A phenylalanine on a strand of the target, the plant enzyme 4-coumarate--CoA ligase, offers its aromatic ring to a nanobody between a helix end and a proline-containing loop. All structures and binding changes here come from computation, and none has been checked by measurement.

Target sequence: FVVDRLKELIKYKAYQQVAPVELELILQSLPEIFDAAVMPYPHEEAGEIPMALVVRQPGSKITEAQIMEHVAKQVAPYKKVRKVLFIDSIPRSPAGKILRRQLSSHLSRL

Starting nanobody: QVQLQESGGGLVQAGGSLRLSCAASGNIVSLFRMGWYRQAPGKEREFVAAILSNGIINYADSVKGRFTISRDNAKNTVYLQMNSLKPEDTAVYYCASTRNGYWGQGTQVTVSS

In silico complex, binder last:
């Protein structure tokens, strides 16, 4: 169980690890957000940075900047969400687990 | 395929109370974010309340202190207790899940002055 969670860590600058679940809970607590996932995004200097994939509530006008600021207020600087993409849905298993491979596959087409 | 069925709407006088129910056809209430939304005639659908799978609860500012979302995981059902109702709360109320964004037919709530 713990081993699988360790595989999901975002490795910012080799020595700093970011758990996607921590950031996902912060994002999902926003009333303007319907659903959210966090995944590693390749970065030339940091290796990986946290990227948020956000499904907005109907009628929400929340921006990438507002989302990033909301997270930045609550985490250490290395945990900041540094990229946001808006998407229509987040694929999940019947048990509620984010299907990260399917999510990565869809993003490769952007 | 999961289906959501809203019930408990009706006509109520201002200051009154109603309790809405959202019954899910699958075992999803403990596993997914469940939420209530509403749409008044001529307006966009808006967020009302949500309960996350881990139990964290969010409310829209307009309903805080008056509405309470809750769930019964054994019955696979989500509730919205609506107190101190106002004419502005008049709308069709919808239940939604992050399982796949399902929107039912909704349940009408009408608050008379």
């Amino acid at each position: 169980f713990v081993v699988d969670r360790l595989k999901e860590l975002i490795k910012y600058k080799a020595y700093q690890q970011v758990a996607p679940v921590e950031l996902e809970l912060i994002l999902q607590s926003l009333p303007e957000i319907f659903d959210a996932a966090v995944m590693p995004y390749p970065h030339e200097e940091a290796g990986e940075i946290p990227m948020a994939l956000v499904v907005r509530q109907p009628g929400s006008k929340i921006t990438e900047a507002q989302i990033m600021e909301h997270v930045a207020k609550q985490v250490a600087p290395y945990k900041k969400v540094r990229k946001v993409l808006f998407i229509d849905s987040i694929p999940r298993s019947p048990a509620g687990k984010i299907l990260r491979r399917q999510l990565s596959s869809h993003l490769s087409r952007l | 395929q999961v289906q959501l069925q809203e019930s408990g709407g009706g006509l109520v006088q201002a200051g009154g109370s109603l309790r809405l129910s959202c019954a899910a056809s699958g075992n999803i209430v403990s596993l997914f974010r469940m939420g209530w939304y509403r749409q008044a005639p001529g307006k966009e659908r808006e967020f009302v309340a949500a309960i996350l799978s881990n139990g964290i609860i969010n409310y829209a500012d307009s309903v805080k202190g008056r509405f309470t979302i809750s769930r019964d995981n054994a019955k696979n059902t989500v509730y919205l207790q609506m107190n101190s109702l106002k004419p502005e709360d008049t709308a069709v109320y919808y239940c939604a899940s992050t399982r796949n964004g399902y929107w039912g037919q909704g349940t009408q709530v009408t608050v008379s002055s």

Numbering is sequential along each chain, with no antibody scheme. Initially, the binder's Arg33, Tyr37 and Thr98 surround that ring, target Phe34. Binder Leu31 and Phe32 meet the target's Arg92–Gly96 loop, while Leu52 and Asn58 meet its helix at Gln28 and Ser29. Each mutant is made from, and compared with, the best so far: the working design.

## Mutant 1

Ser30Lys, in CDR1, is expected to hurt binding. The serine has no lasting contact with the target and the mutant cannot be placed reliably, so contacts offer no explanation.

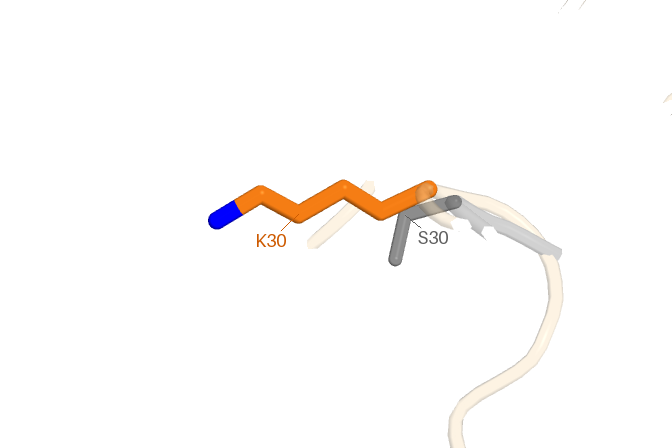
Ser30Lys, with no target residue close enough to draw; close-ups show old side chains gray, new ones orange and target residues blue. Only one of the repeated predictions is pictured each time, with dashes for its possible hydrogen bonds; the text follows the consensus of the predictions, so the two can differ.

## Mutant 2

With Phe32His in CDR1 and Thr98Asn and Arg99Tyr in CDR3, computed binding goes up. His32 keeps the phenylalanine's packing and adds hydrogen bonds to the backbone of target Ser93, Pro94 and Gly96. Asn98 hydrogen-bonds to target Asp35. Tyr99 lies against target Arg92, Ser93 and Pro94, where arginine only grazed the proline and may have been repelled by Arg92. Credit cannot be divided, and all three carry forward.

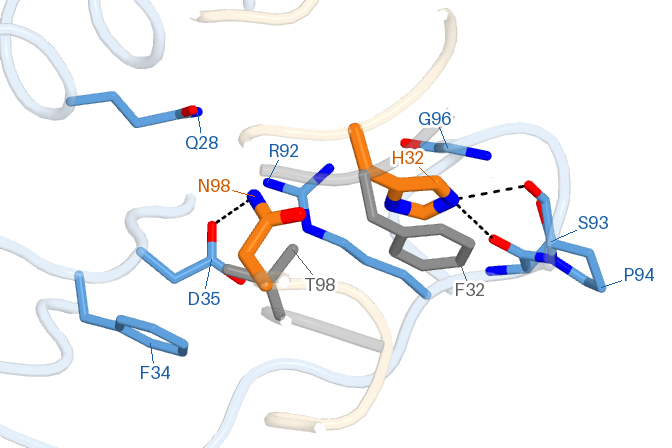
Phe32His and Thr98Asn with target Phe34, Asp35, Arg92, Ser93, Pro94 and Gly96.

## Mutant 3

Ser97Tyr, Asn100Trp and Gly101Leu, all in CDR3, are predicted to impair binding severely. The original small residues only brush target Phe34 or Arg92. No dependable pose emerges, perhaps because so much added bulk crowds the loop.

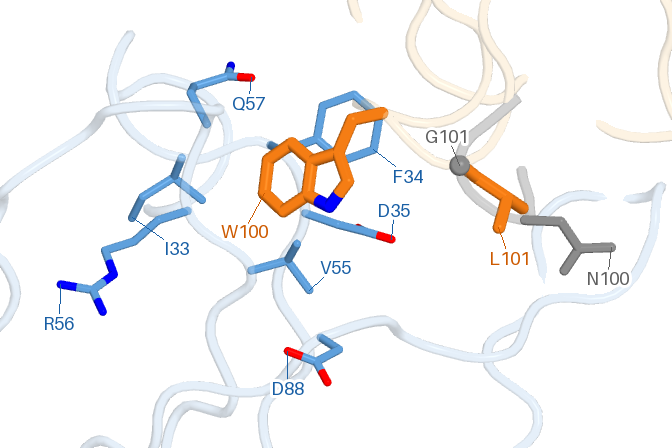
Asn100Trp and Gly101Leu laid onto the earlier pose, near target Phe34, Asp35 and Gln57.

## Mutant 4

Asn58Trp, in CDR2, scores below the working design. It trades a hydrogen bond to the target's Ser29 backbone for packing on Leu30 and Pro31, and the pose shifts. Binder Arg33 gains hydrogen bonds, but Leu31 and His32 lose contacts with the target's Arg92–Gly96 loop, which may outweigh the gain.

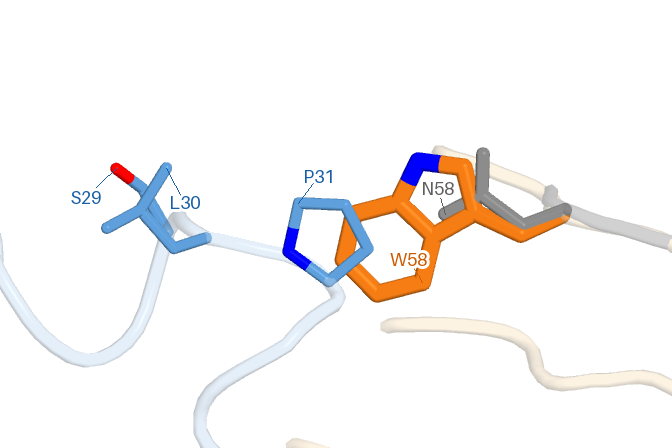
Asn58Trp, with the old binder laid onto the new pose, beside target Ser29, Leu30 and Pro31.

## Mutant 5

Arg33Asn, in CDR1, is predicted to bind more tightly. In the working design, the arginine only skims target Phe34 and its neighbors. Asparagine packs on Phe34 and hydrogen-bonds to its backbone, suggesting that a short polar side chain fits here. Binder Asn58 meanwhile moves from target Ser29 to Pro31. Asn33 is kept.

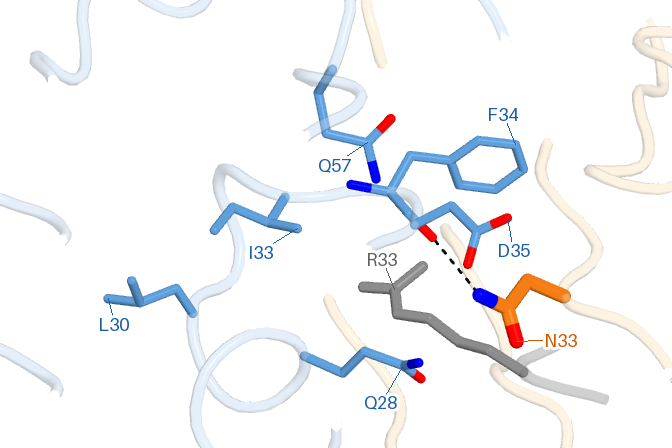
Arg33Asn with target Gln28, Ile33, Phe34 and Asp35.

## Mutant 6

Computed binding drops sharply with Gly35Gln, Leu52Phe, Ser97Gly and Tyr99Trp. Binder Gly35 and Ser97 sit at the edge of target Phe34, Leu52 rests on its Gln28, and Tyr99 on its Arg92–Pro94 stretch. Glutamine may need room that glycine's site lacks, but without a trustworthy pose no substitution can be singled out.

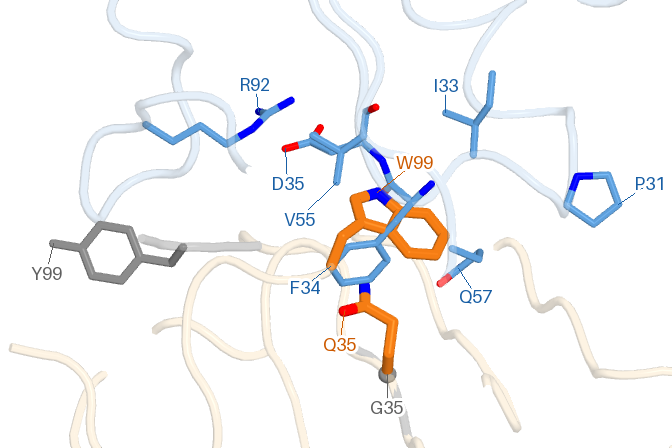
Tyr99Trp and Gly35Gln laid onto the earlier pose, near target Phe34, Asp35 and Arg92.

## Mutant 7

The combination of Asn33Gly, Asn58Tyr, Tyr99Ile and Asn100Asp scores far below the working design. The model finds no convincing placement. Removing both the asparagine on target Phe34 and the ring on target Pro94 plausibly weakens separate anchors at once.

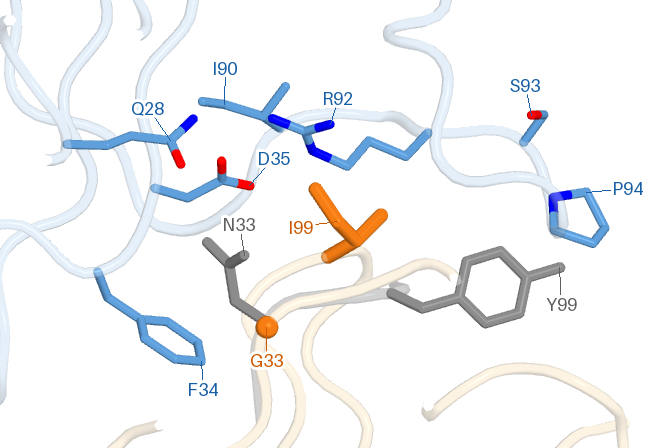
Tyr99Ile and Asn33Gly laid onto the earlier pose, near target Phe34, Arg92 and Pro94.

## Mutant 8

His32Arg, Asn33Gly, Asn98Ala and Tyr99Trp are expected to hurt greatly. The pose is again uncertain. Glycine and alanine lack the amides that bond to target Phe34 and Asp35, and Arg32 would bring positive charge near target Arg92. Any of these could contribute.

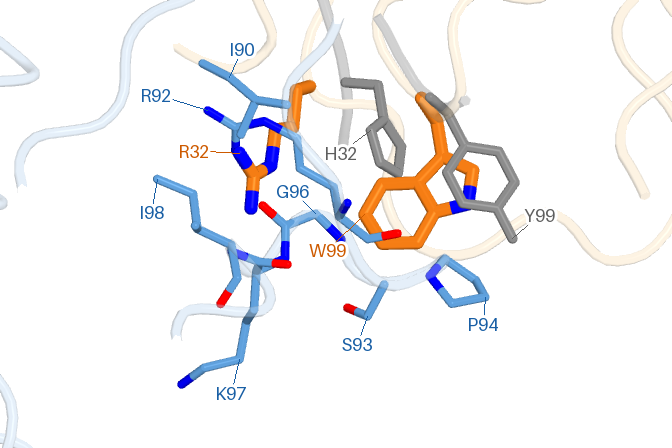
Tyr99Trp and His32Arg laid onto the earlier pose, near target Arg92, Ser93, Pro94 and Gly96.

## Mutant 9

A mutant carrying Asn33Arg, Leu52Ala and Ala96Thr is predicted to bind much more weakly. Arg33 retains the packing and backbone bond at target Phe34, and Thr96 also packs there. However, Ala52 no longer reaches target Gln28, and binder Asn58 leaves target Pro31. Lost support around the helix may matter, as may reversing the earlier Arg33Asn.

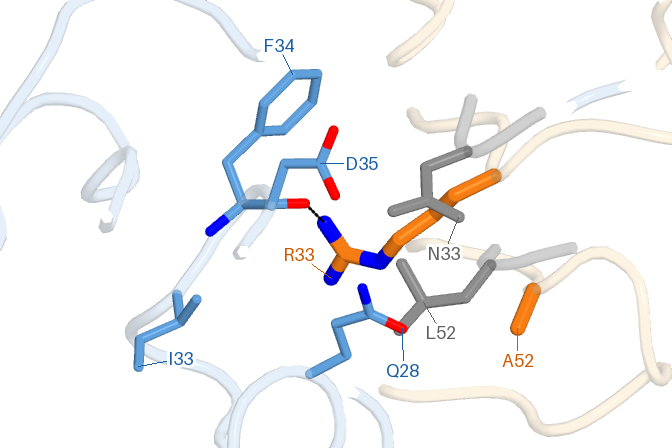
Asn33Arg and Leu52Ala with target Gln28, Ile33, Phe34 and Asp35.

## Mutant 10

Asn33Val alone sends computed binding steeply down. Valine has no side-chain group to bond with the target's Phe34 backbone and hardly contacts that residue. Binder Tyr37 gains packing on Phe34, apparently too little to compensate. Similar size without the amide seems insufficient.

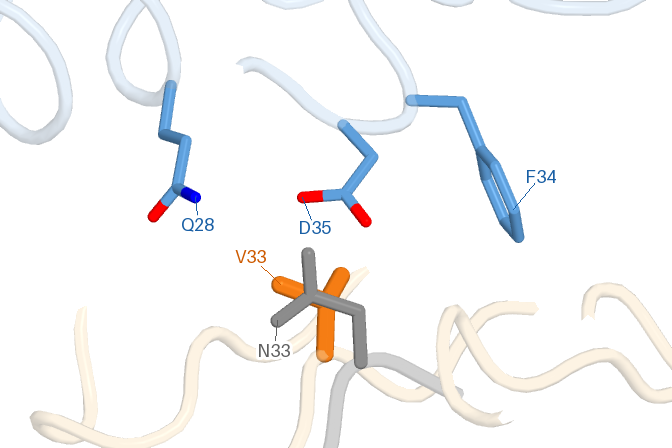
Asn33Val with target Gln28, Phe34 and Asp35.

## Mutant 11

Ile56Thr, in CDR2, leaves predicted binding essentially unchanged. Isoleucine only brushes target Gln28 and Ser29, and threonine makes no persistent contact, so the position looks peripheral. Ile56 stays.

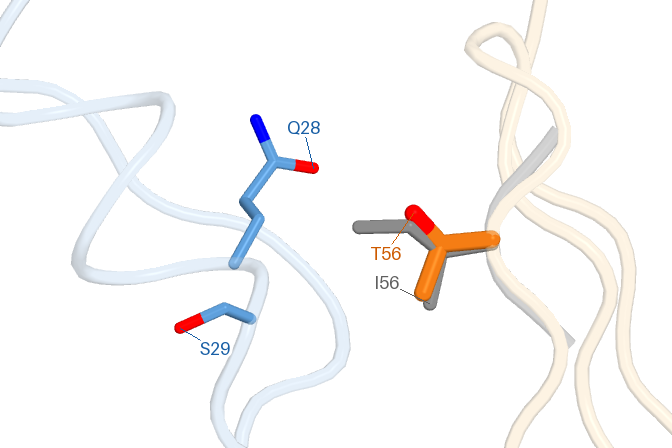
Ile56Thr with target Gln28 and Ser29.

## Mutant 12

Tyr99Asp is predicted to impair binding strongly. An acid near target Arg92 might look attractive, but no reliable pose results. The tyrosine's broad face against target Arg92, Ser93 and Pro94 probably matters more than an opposite charge.

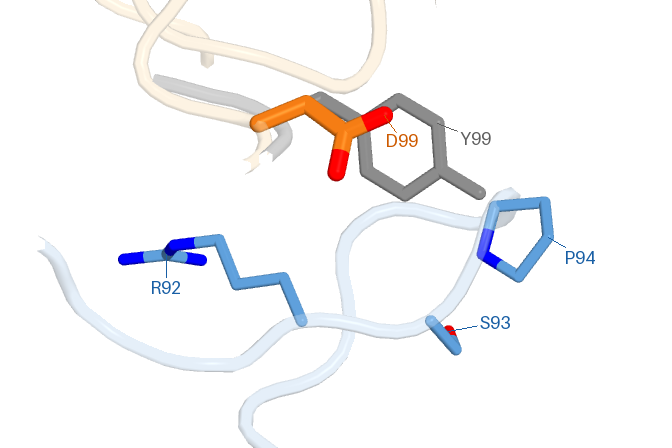
Tyr99Asp with target Arg92, Ser93 and Pro94.

## Mutant 13

Together, Ser30Lys, Leu31Tyr, Leu52Tyr and Asn58Trp score above the working design. Tyr52 keeps leucine's contact with target Gln28, reaches Phe34, and hydrogen-bonds to the target's Gln57 and Ile33 backbone, making use of both ring and hydroxyl. Trp58 spreads from target Pro31 across Ser29 and Leu30. Tyr31 rests on target Ala95 as leucine did, and Lys30 makes no steady contact.

All four carry forward. Ser30Lys and Asn58Trp each scored lower alone in earlier designs, so either their effects depend on context or the other substitutions outweigh them.

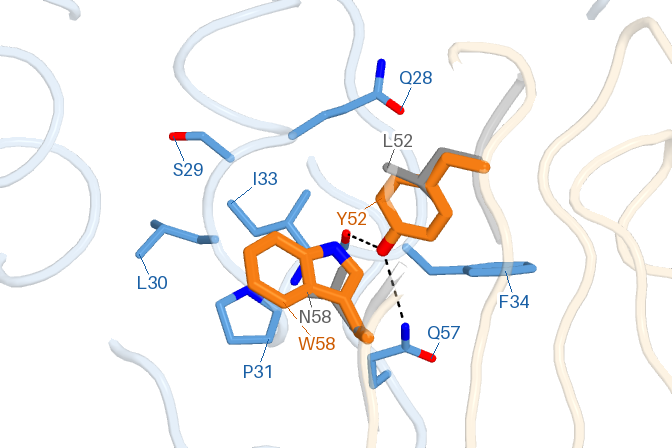
Leu52Tyr and Asn58Trp with target Gln28, Ser29, Leu30, Pro31, Ile33, Phe34 and Gln57.

## Mutant 14

Tyr31Phe, Ser97Met and Asn98Tyr are expected to hurt considerably. The mutant has no credible pose. Larger residues at binder positions 97 and 98 may crowd target Phe34 and displace the hydrogen bond to Asp35, though neither is tested alone.

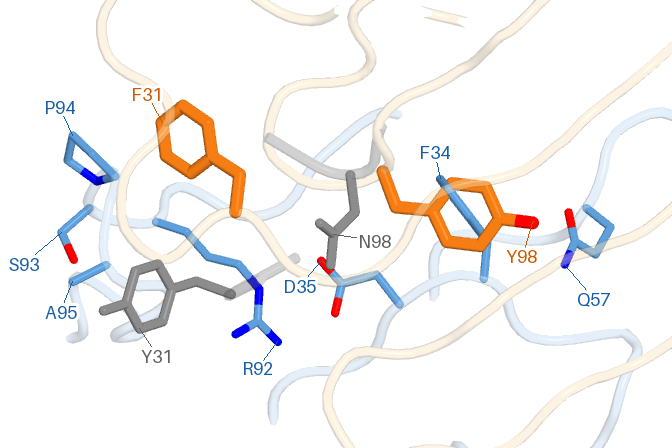
Asn98Tyr and Tyr31Phe laid onto the earlier pose, near target Phe34, Asp35 and Ala95.

## Mutant 15

With Tyr52Lys, Asn54Asp and Asn100Ser, computed binding falls a long way. Lys52 preserves the bond to the target's Ile33 backbone but loses the packing on Gln28 and Phe34 and the bond to Gln57. Binder Trp58 also releases target Leu30. The replaced asparagines had only marginal contacts, making the lost tyrosine the likeliest cause.

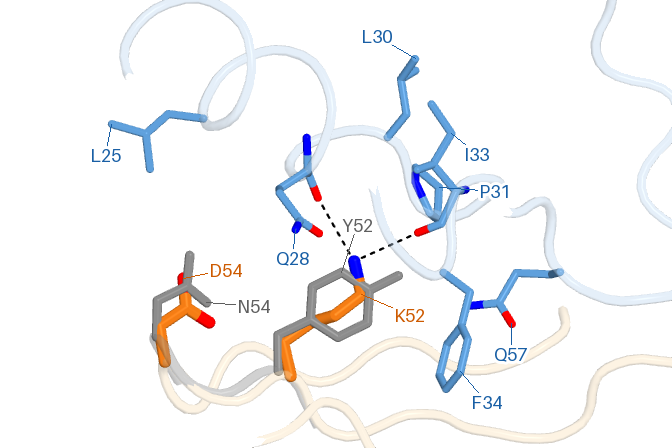
Tyr52Lys and Asn54Asp with target Leu25, Gln28, Ile33, Phe34 and Gln57.

## Mutant 16

Tyr31Phe, Asn33Pro, Asn54Lys and Asn98Thr give a mutant predicted to bind far more weakly. Its placement is unresolved. Asn33 by now hydrogen-bonds to target Gln28 as well as Phe34, which proline's side chain cannot do, and replacing Asn98 puts the bond to target Asp35 at risk.

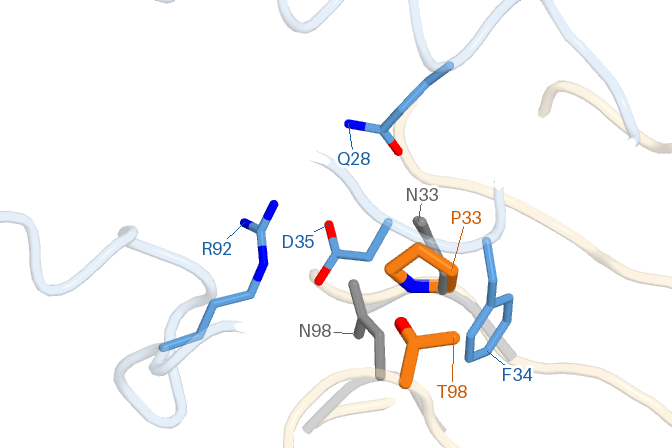
Asn98Thr and Asn33Pro laid onto the earlier pose, near target Gln28, Phe34 and Asp35.

## Mutant 17

Ile28Thr, Tyr31Gly and Asn100His are predicted to improve binding. Where isoleucine only grazed target Pro94, Thr28 forms a backbone-to-backbone hydrogen bond with it, and binder Asn27 packs there too. Gly31 gives up most contact with target Ala95. Binder His32 gains packing on target Ala95 and Gly96 while losing Arg92 and its bond to Pro94. Glycine may let CDR1 settle differently, though its effect is not isolated. His100, like the asparagine, scarcely touches target Ser89. All three are kept.

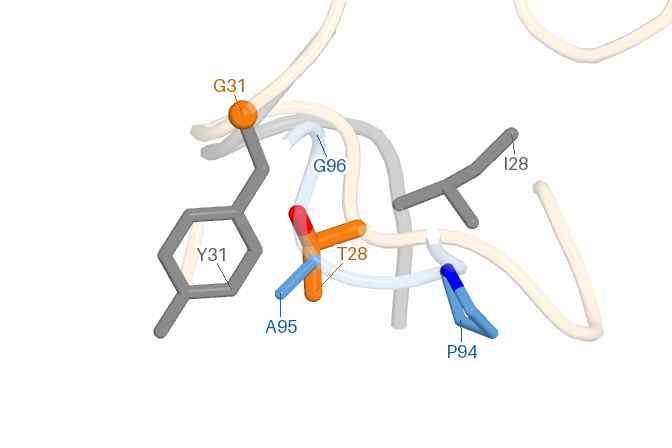
Tyr31Gly and Ile28Thr with target Pro94, Ala95 and Gly96.

## What the target wants

Mutant 17 is the best design overall, scoring far above the start with a confidently modelled interface.

Final nanobody: QVQLQESGGGLVQAGGSLRLSCAASGNTVKGHNMGWYRQAPGKEREFVAAIYSNGIIWYADSVKGRFTISRDNAKNTVYLQMNSLKPEDTAVYYCASNYHGYWGQGTQVTVSS

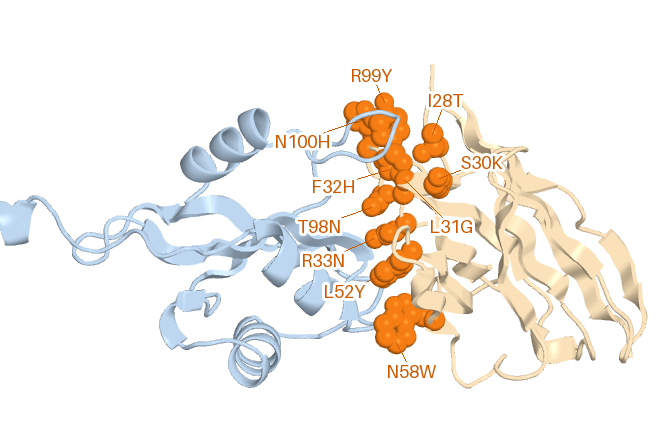
The final complex, with target pale blue, binder pale orange and side chains that differ from the start as orange spheres.

Around target Phe34 and Asp35, the predictions favor short polar side chains: binder Asn33 for the backbone and Asn98 for the acid. Toward the helix they favor aromatics, with Tyr52 linking target Gln28, Ile33, Phe34 and Gln57 and, in that context, Trp58 covering Ser29 to Pro31. The target's Arg92–Gly96 loop suits a flat ring at binder position 99, a hydrogen-bonding ring at 32 and a close CDR1 backbone at 28. The unchanged framework residues Tyr37, Phe47 and Trp103 cover target Gln57 and Pro58.

The predictions argue against valine or arginine at binder position 33 and aspartate at 99. Less certainly, since the evidence comes from combined substitutions, they discourage alanine or lysine at 52, replacing Asn98, and adding bulk at 35, 97 or 101 beside target Phe34.